Editing a minibinder against a Tse2 toxin domain protein

The starting design was a helical minibinder of 69 residues, modelled against a Tse2 ADP-ribosyltransferase toxin domain-containing protein from Sordariomycetes. The target sequence may represent just one domain of that protein. All structures and binding effects here were computed, not measured, and may be mistaken.

Target sequence: MTLVSVFRSFPKQLFRVNNGRYVTLRVHRPNRVAYDIVAQNGQVEPKALDLQTYVAPNGASMRPNSPYQQLLVSSSFRGPEVIIYAIAQGTQLPGDLLLVHERSDHYSLQPGAPMSIDDLNRKITDFMWTTARAYTRKQWLEEFPKATEESNFQGHSSRGKKNWNDAPHETT

Starting design: MDILKYLIDNYPYEEMDDALFYAYEVLSKVLEEDGGKSEYAKKQLKKVMAYIRAENGGEDITVEEILSL

Folding the sequences together gives this model.
């Protein structure tokens, strides 16, 4: 069982790397590599309120200044429209949003009540526009030139001890 | 063997970030040590990075498209 924590305020500074100004979550579809949330008839659910049945993903990804976050900003997201939204520790969430810590360094802004996917996108976008400091990729890297948090790998030995006997550098 | 395909086939959603980051670290170190010469490591790193971008809000791209990089 994954250890999931639900917050109604930000326990630490977190960042979202976003394509453009608007948050537009990707709804699950057949054959999609990745998605942000499952919707049924355009409706999304506050799944984190029932931890016994919780299944990720269910929201908008955010991370602290971890090695993974550094990789995202420095290497994965390079377009001129990329915005990094920063939300300060202590920031309160609106009553219809939750912050969920799902694993390692990964947090997720999620619906706190049933709503349409369009409403969720609007509410998260509004939240970012009223509470976050926005950075360009270059500005973010200048202010945060290196990670200040570890990627909390949970200490699980099989993951931390990845057996590279299957690794390709041994087979070249 | 395709590293990304192995990760997709063998790791659940909640472990995938850690697995992708570890693959990135290993491939980057191989390339650092060999001066960027391993074409295999370069190709695998390109795929891992494309998947990371897709998973984190990138373009709507399929696994087959990424694996064909």
């Amino acid at each position: 069982m994954t250890l999931v924590s639900v917050f109604r305020s930000f326990p630490k500074q977190l960042f979202r790397v976003n394509n453009g100004r608007y948050v537009t979550l990707r709804v699950h579809r057949p054959n999609r590599v990745a998605y942000d949330i499952v919707a049924q008839n355009g409706q999304v659910e506050p799944k984190a309120l029932d931890l016994q049945t919780y299944v990720a993903p269910n929201g908008a990804s955010m991370r602290p200044n971890s090695p993974y976050q550094q990789l995202l900003v420095s290497s994965s997201f390079r377009g001129p429209e990329v915005i990094i939204y920063a939300i300060a520790q202590g920031t309160q969430l609106p009553g219809d949003l939750l912050l969920v810590h799902e694993r390692s360094d990964h947090y997720s802004l999620q619906p706190g009540a049933p709503m349409s996917i369009d409403d969720l996108n609007r509410k998260i976008t509004d939240f970012m526009w009223t509470t976050a400091r926005a950075y360009t990729r270059k500005q973010w890297l200048e202010e945060f030139p290196k990670a200040t948090e570890e990627s909390n790998f949970q200490g699980h030995s099989s993951r931390g001890k990845k057996n590279w006997n299957d690794a390709p550098h041994e087979t070249t | 063997m395709d590293i990304l395909k192995y990760l997709i086939d063998n790791y659940p959603y909640e472990e995938m970030d850690d697995a992708l980051f570890y693959a990135y670290e290993v491939l980057s170190k191989v390339l650092e040590e060999d001066g960027g010469k391993s074409e295999y490591a370069k190709k695998q790193l390109k795929k891992v990075m494309a998947y990371i971008r897709a998973e984190n809000g990138g373009e709507d791209i399929t696994v087959e498209e990424i694996l064909s990089l």

The binder sat on the target mainly through its second and third helices. On helix 2, D17 formed salt bridges with target R63 and R103, D18 hydrogen bonded to target S104, and F21 rested against target P67, Y68, L71 and F153. On helix 3, M49, I52 and N56 covered target L71, Y68, L72 and F77, while the backbone of residues 54, 55 and 57 hydrogen bonded to target R26 or N19. Just past that helix, binder D60 paired with target R29 and R32.

1. The first edit was G57A, in binder helix 3, where the glycine made a backbone hydrogen bond to target N19. Following G57A, predicted binding to the target was enhanced, and this variant became the current lead. The binder shifted, and the alanine kept the hydrogen bond while also packing against target F77. The added methyl probably buried a little of that aromatic surface, and alanine's greater preference for helices may have helped too.

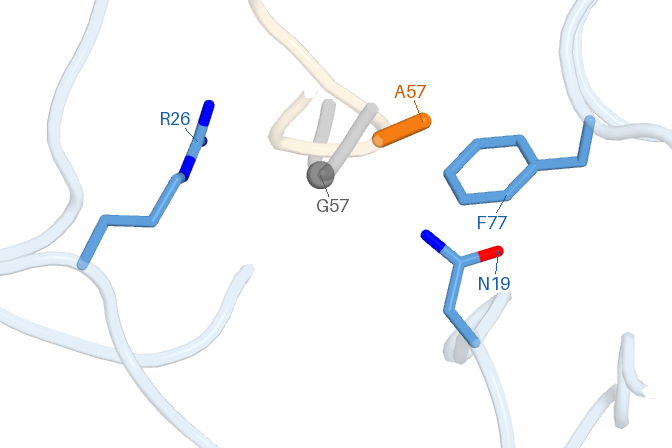
G57A beside target N19, R26 and F77, with the old side chain gray, the new one orange and target residues blue, as in all the close-ups. Only one of the repeated predictions is pictured each time, with dashes for its possible hydrogen bonds; some don't hold up in repeat predictions, and the text doesn't count them.

2. T62S changed a binder loop residue that only grazed target N31, R32 and V33. The edit left modelled binding essentially unchanged, so the lead kept its threonine. Serine brushed N31 alone. The methyl group that distinguishes threonine from serine apparently contributed little at this edge of the interface.

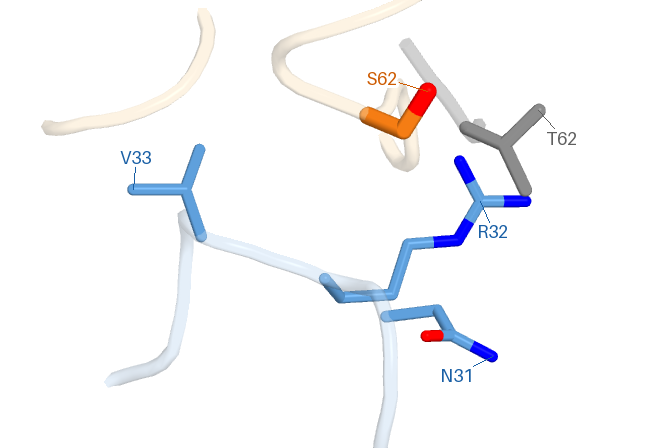
T62S with target N31, R32 and V33.

3. E15D shortened an acidic side chain on binder helix 2. E15 had touched target R159 in the starting design but had no consistent partner in the current lead. The computed call on E15D: worse, and it was dropped. The aspartate found no regular partner either, and the binder moved on the target. Direct contacts did not explain the loss, although aspartate's lower helix propensity was one possible cause.

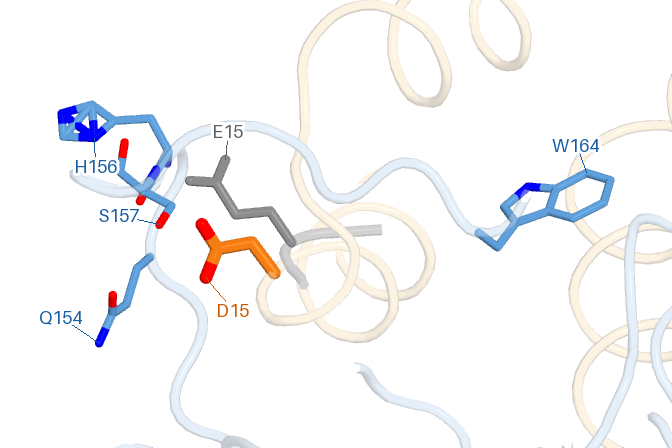
E15D with target Q154, H156, S157 and W164.

4. A57L enlarged the binder alanine that lay against target F77 and bonded through its backbone to target N19. Following A57L, predicted binding was reduced, and alanine stayed. Leucine reached target V17 as well as F77, but the binder shifted and the N19 hydrogen bond disappeared. Binder M49 also lost contact with target S75, and binder N56 with F77. Taken with the glycine result, this suggested a site with room for a methyl group, where a bulkier side chain displaced its neighbours.

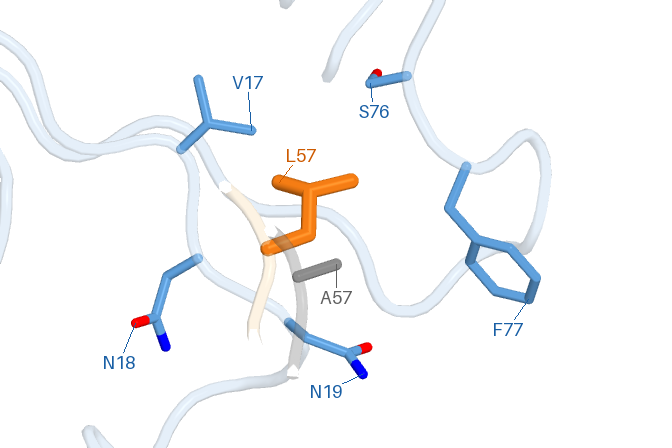
A57L with target V17, N18, N19, S76 and F77.

5. D17M replaced the helix 2 aspartate that bridged target R63 and R103, leaned on target Y68 and sat near the like charge of target D105. The edit greatly weakened predicted binding and was discarded. The variant could not be placed reliably on the target, so its contacts were unknown. Losing a carboxylate between the arginines probably cost much more than was gained by easing any repulsion from D105.

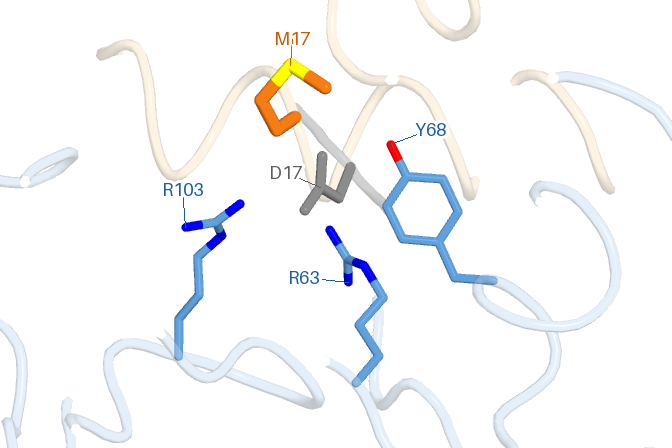
D17M with target R63, Y68 and R103.

6. T62F put an aromatic ring in the binder loop, where threonine lay at the fringe of target N31, R32 and V33. The predicted call on T62F: no real difference, so the lead stood. Phenylalanine made no lasting target contact, and the binder settled differently. Its Y13 left target R103 for target A34 and Y35, while the contact from binder M49 to target S75 and the hydrogen bond from binder A54 to target R26 were lost. Those changes may have cancelled out, and as with serine, the side chain at 62 seemed to matter little.

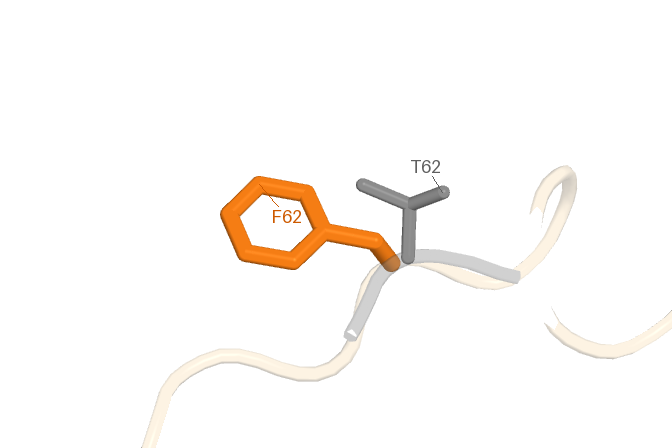
T62F, with the old binder laid onto the new pose and no target residue near enough to draw.

7. F21I exchanged a ring for a branched aliphatic side chain on binder helix 2, where F21 covered target P67, Y68 and L71 in the current lead. Following F21I, computed binding was about the same, and the edit was not carried forward. Isoleucine covered those same residues. The binder moved, bringing its I3 and Y6 onto target W164, but also placing its D18 near the acidic target D105 and separating its M49 from target S75. The patch appeared to accept hydrophobic bulk with or without a ring.

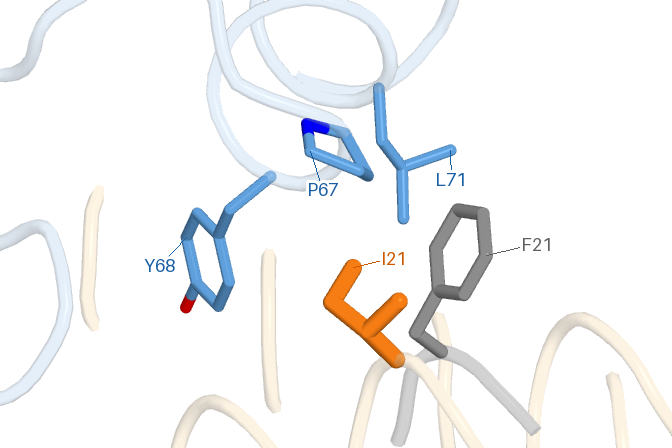
F21I with target P67, Y68 and L71.

8. A54D introduced a charge into binder helix 3, at an alanine that touched target V33 and made a backbone hydrogen bond to target R26. The edit was predicted to weaken binding, so alanine was retained. No dependable bound arrangement emerged. A plausible reading was that a carboxylate beside the nonpolar V33 would have to shed water without compensation. The existing bond to R26 used the backbone, so it was no evidence that an acidic side chain could reach that arginine.

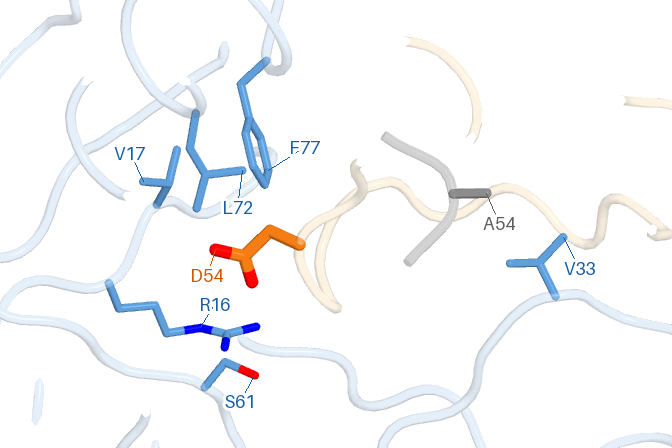
A54D laid onto the earlier design's pose, with target R16, V17, V33, S61, L72 and F77.

9. This variant combined A19L, E25Q, V30I and I61V. The first three sat on binder helix 2 without persistent target contacts, while loop residue I61 only skimmed target R32 and V33. The computed call on the combination: better, and all four edits entered the current lead. V61 packed on target V33 and formed a backbone-to-backbone hydrogen bond with it, whereas the other three still had no regular partners. In the shifted complex, binder Y13 traded target R103 for Y35, binder E14 gained a backbone hydrogen bond to R103, and binder E15 formed a salt bridge with target R159. The closer loop fit was a tempting explanation, but no edit was tested alone, so none could take the credit.

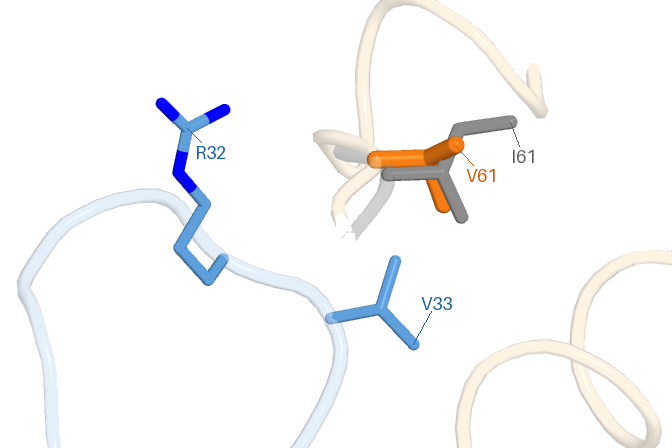
I61V with target R32 and V33.

10. D17F placed a large nonpolar ring at the binder aspartate that still paired with target R63 and R103 and touched target Y68. Following D17F, predicted binding was sharply reduced, and the lead was unchanged. Phenylalanine kept contact with Y68 but could form no salt bridges. The binder also shifted, and its R53 came away from target R78. With both methionine and phenylalanine faring so poorly, hydrophobic packing seemed no substitute for negative charge here.

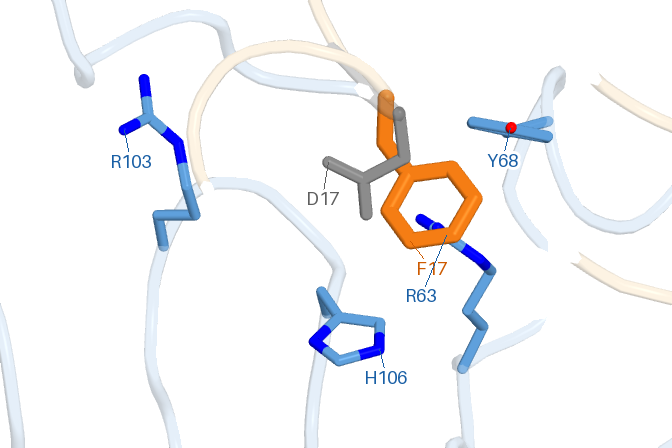
D17F with target R63, Y68, R103 and H106.

11. E14Y altered a binder helix 2 residue whose contact with the target was a backbone hydrogen bond to R103. The edit severely weakened modelled binding and was rejected. The variant's position on the target was uncertain. The old contact did not explain so large an effect, since tyrosine has the same backbone atoms. The ring may have been too bulky, or the negative charge may have been useful near a basic part of the target.

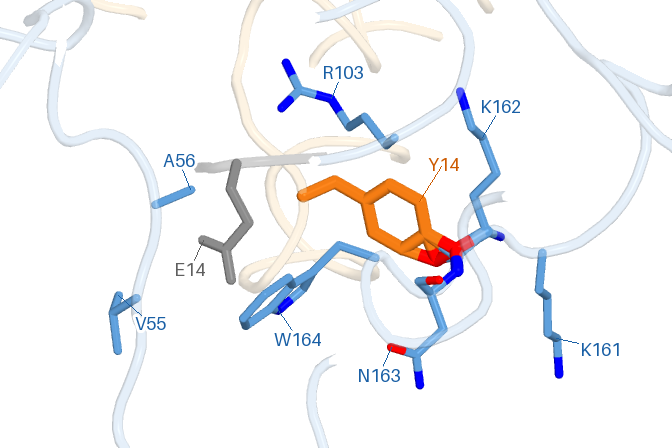
E14Y with target V55, A56, R103 and K161 through W164.

12. D9E lengthened an acidic residue on binder helix 1 that had no sustained contact with the target. The predicted call on D9E: about the same, and aspartate remained. Glutamate did not engage the target either, although elsewhere binder F21 picked up a contact with target S151. A neutral result made sense for an edit that preserved charge outside the contact surface.

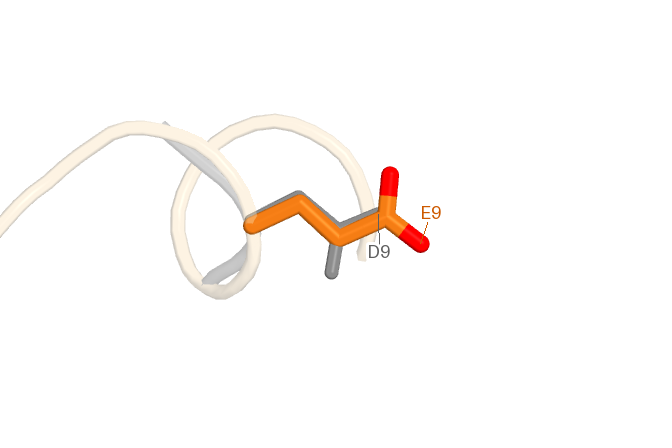
D9E, with no target residue close enough to be shown.

13. Y13P removed a ring from binder helix 2 that lay against target A34, Y35 and P57 and hydrogen bonded to the backbone of Y35. Following Y13P, computed binding was reduced, so tyrosine was kept. Proline held none of those contacts, and the binder moved. Its E15 lost the salt bridge to target R159, and its R53 left target R78, ending both a packing contact and a like-charge approach. Loss of the ring and hydroxyl was the likely cause, perhaps compounded by proline's constraint on the backbone.

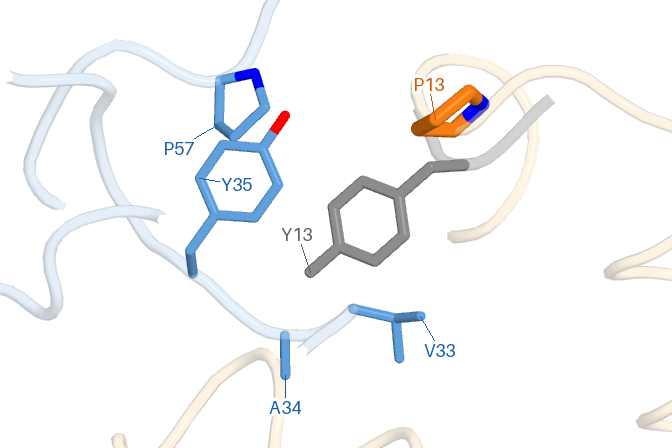
Y13P with target V33, A34, Y35 and P57.

14. D18S, I52K, A57G and D60H came together in one variant. Binder D18 had hydrogen bonded to target S104 and touched F153, near the like charge of D105, while binder I52 rested on target Y68. Binder A57 contacted target N19 and F77, and binder D60 formed salt bridges with target R29 and R32. The set was predicted to weaken binding greatly, and none of it was kept. No trustworthy complex was obtained. Each edit had a plausible cost: a shorter hydrogen bonding group, a charge at a packing site, reversal of the earlier alanine gain, and loss of an acid beside arginines. Their shares could not be separated.

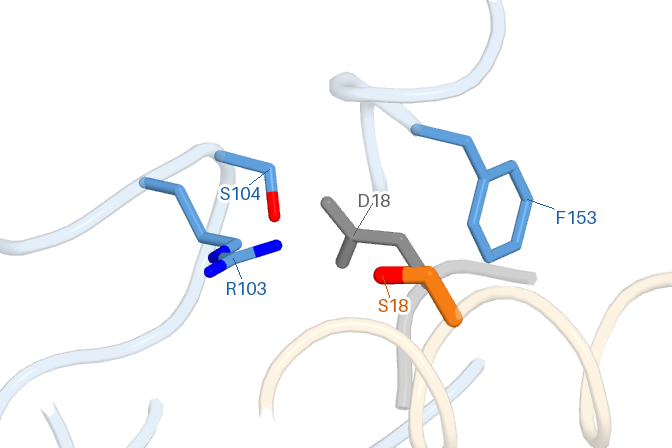
D18S with target R103, S104 and F153.

15. N56Y enlarged a binder helix 3 residue that hydrogen bonded to target Y68 and nestled against target L72 and F77. The modelled call on N56Y: worse, so asparagine stayed. Tyrosine kept L72 and found a hydrogen bond to target R63, but gave up Y68 and F77. The salt bridge from binder E15 to target R159 and the contact from binder R53 to target R78 also disappeared. The compact amide probably matched this partly polar, partly hydrophobic site better than the longer ring did.

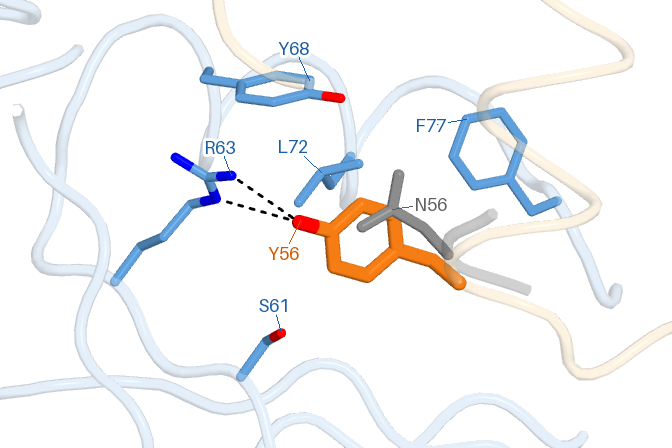
N56Y with target S61, R63, Y68, L72 and F77.

16. E55L removed a charge from binder helix 3, where glutamate lay against target A34 and bonded through its backbone to target R26. Following E55L, predicted binding was greatly enhanced, and the variant became the current lead. Leucine kept the same local contacts. Elsewhere, binder I3 and L7 gained packing on target W164, and binder D17 gained a hydrogen bond to target Y68 while losing its salt bridge to R103. Leucine favors helices and is easier than glutamate to bury beside an alanine, which may have helped, but the local contacts alone did not explain the size of the gain.

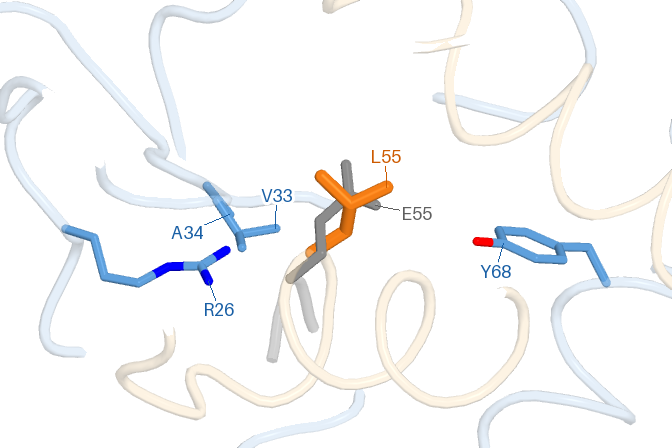
E55L with target R26, V33, A34 and Y68.

That last variant was the best design overall, carrying A19L, E25Q, V30I, E55L, G57A and I61V. Its predicted binding was far better than that of the starting design, and its interface was modelled with confidence.

Final design: MDILKYLIDNYPYEEMDDLLFYAYQVLSKILEEDGGKSEYAKKQLKKVMAYIRALNAGEDVTVEEILSL

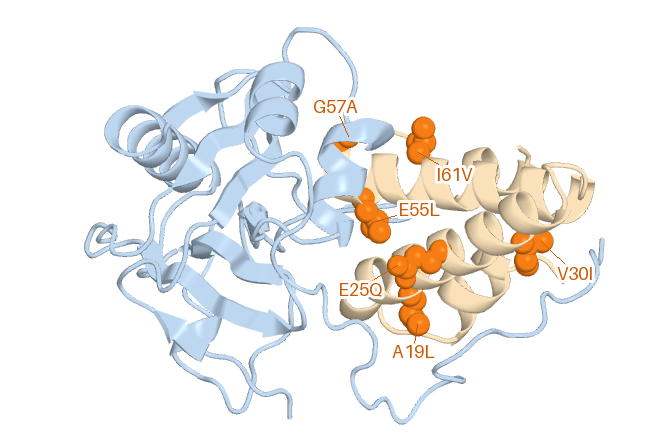
The whole final complex, with the target pale blue, the binder pale orange and side chains that differ from the start shown as orange spheres.

Overall, the predictions favored a binder that met the target's arginines with acids and covered the surface around target Y68, L71 and F77 with side chains of suitable size. The clearest charge preference was for aspartate at binder position 17. In the final model, D17 paired with target R63, D18 with target R103 and D60 with target R32, though D18 and D60 were never edited alone. Along helix 2, the predictions also favored tyrosine at 13 against target A34, Y35 and P57, glutamates at 14 and 15, and a hydrophobic residue at 21, where phenylalanine and isoleucine did about equally well.

On binder helix 3, the favored pattern was alanine at 54, leucine at 55, a compact polar asparagine at 56 and alanine at 57, with the backbone hydrogen bonded to target R26 and N19. Binder I52 on target Y68, V61 on target V33, and I3 and L7 on target W164 added nonpolar packing, although their separate contributions were not established. Binder positions 9 and 62 were indifferent to the edits tried. The predictions argued against a hydrophobic replacement at 17, an acid at 54, extra bulk at 56 or 57, proline at 13, tyrosine at 14 and a shorter acid at 15.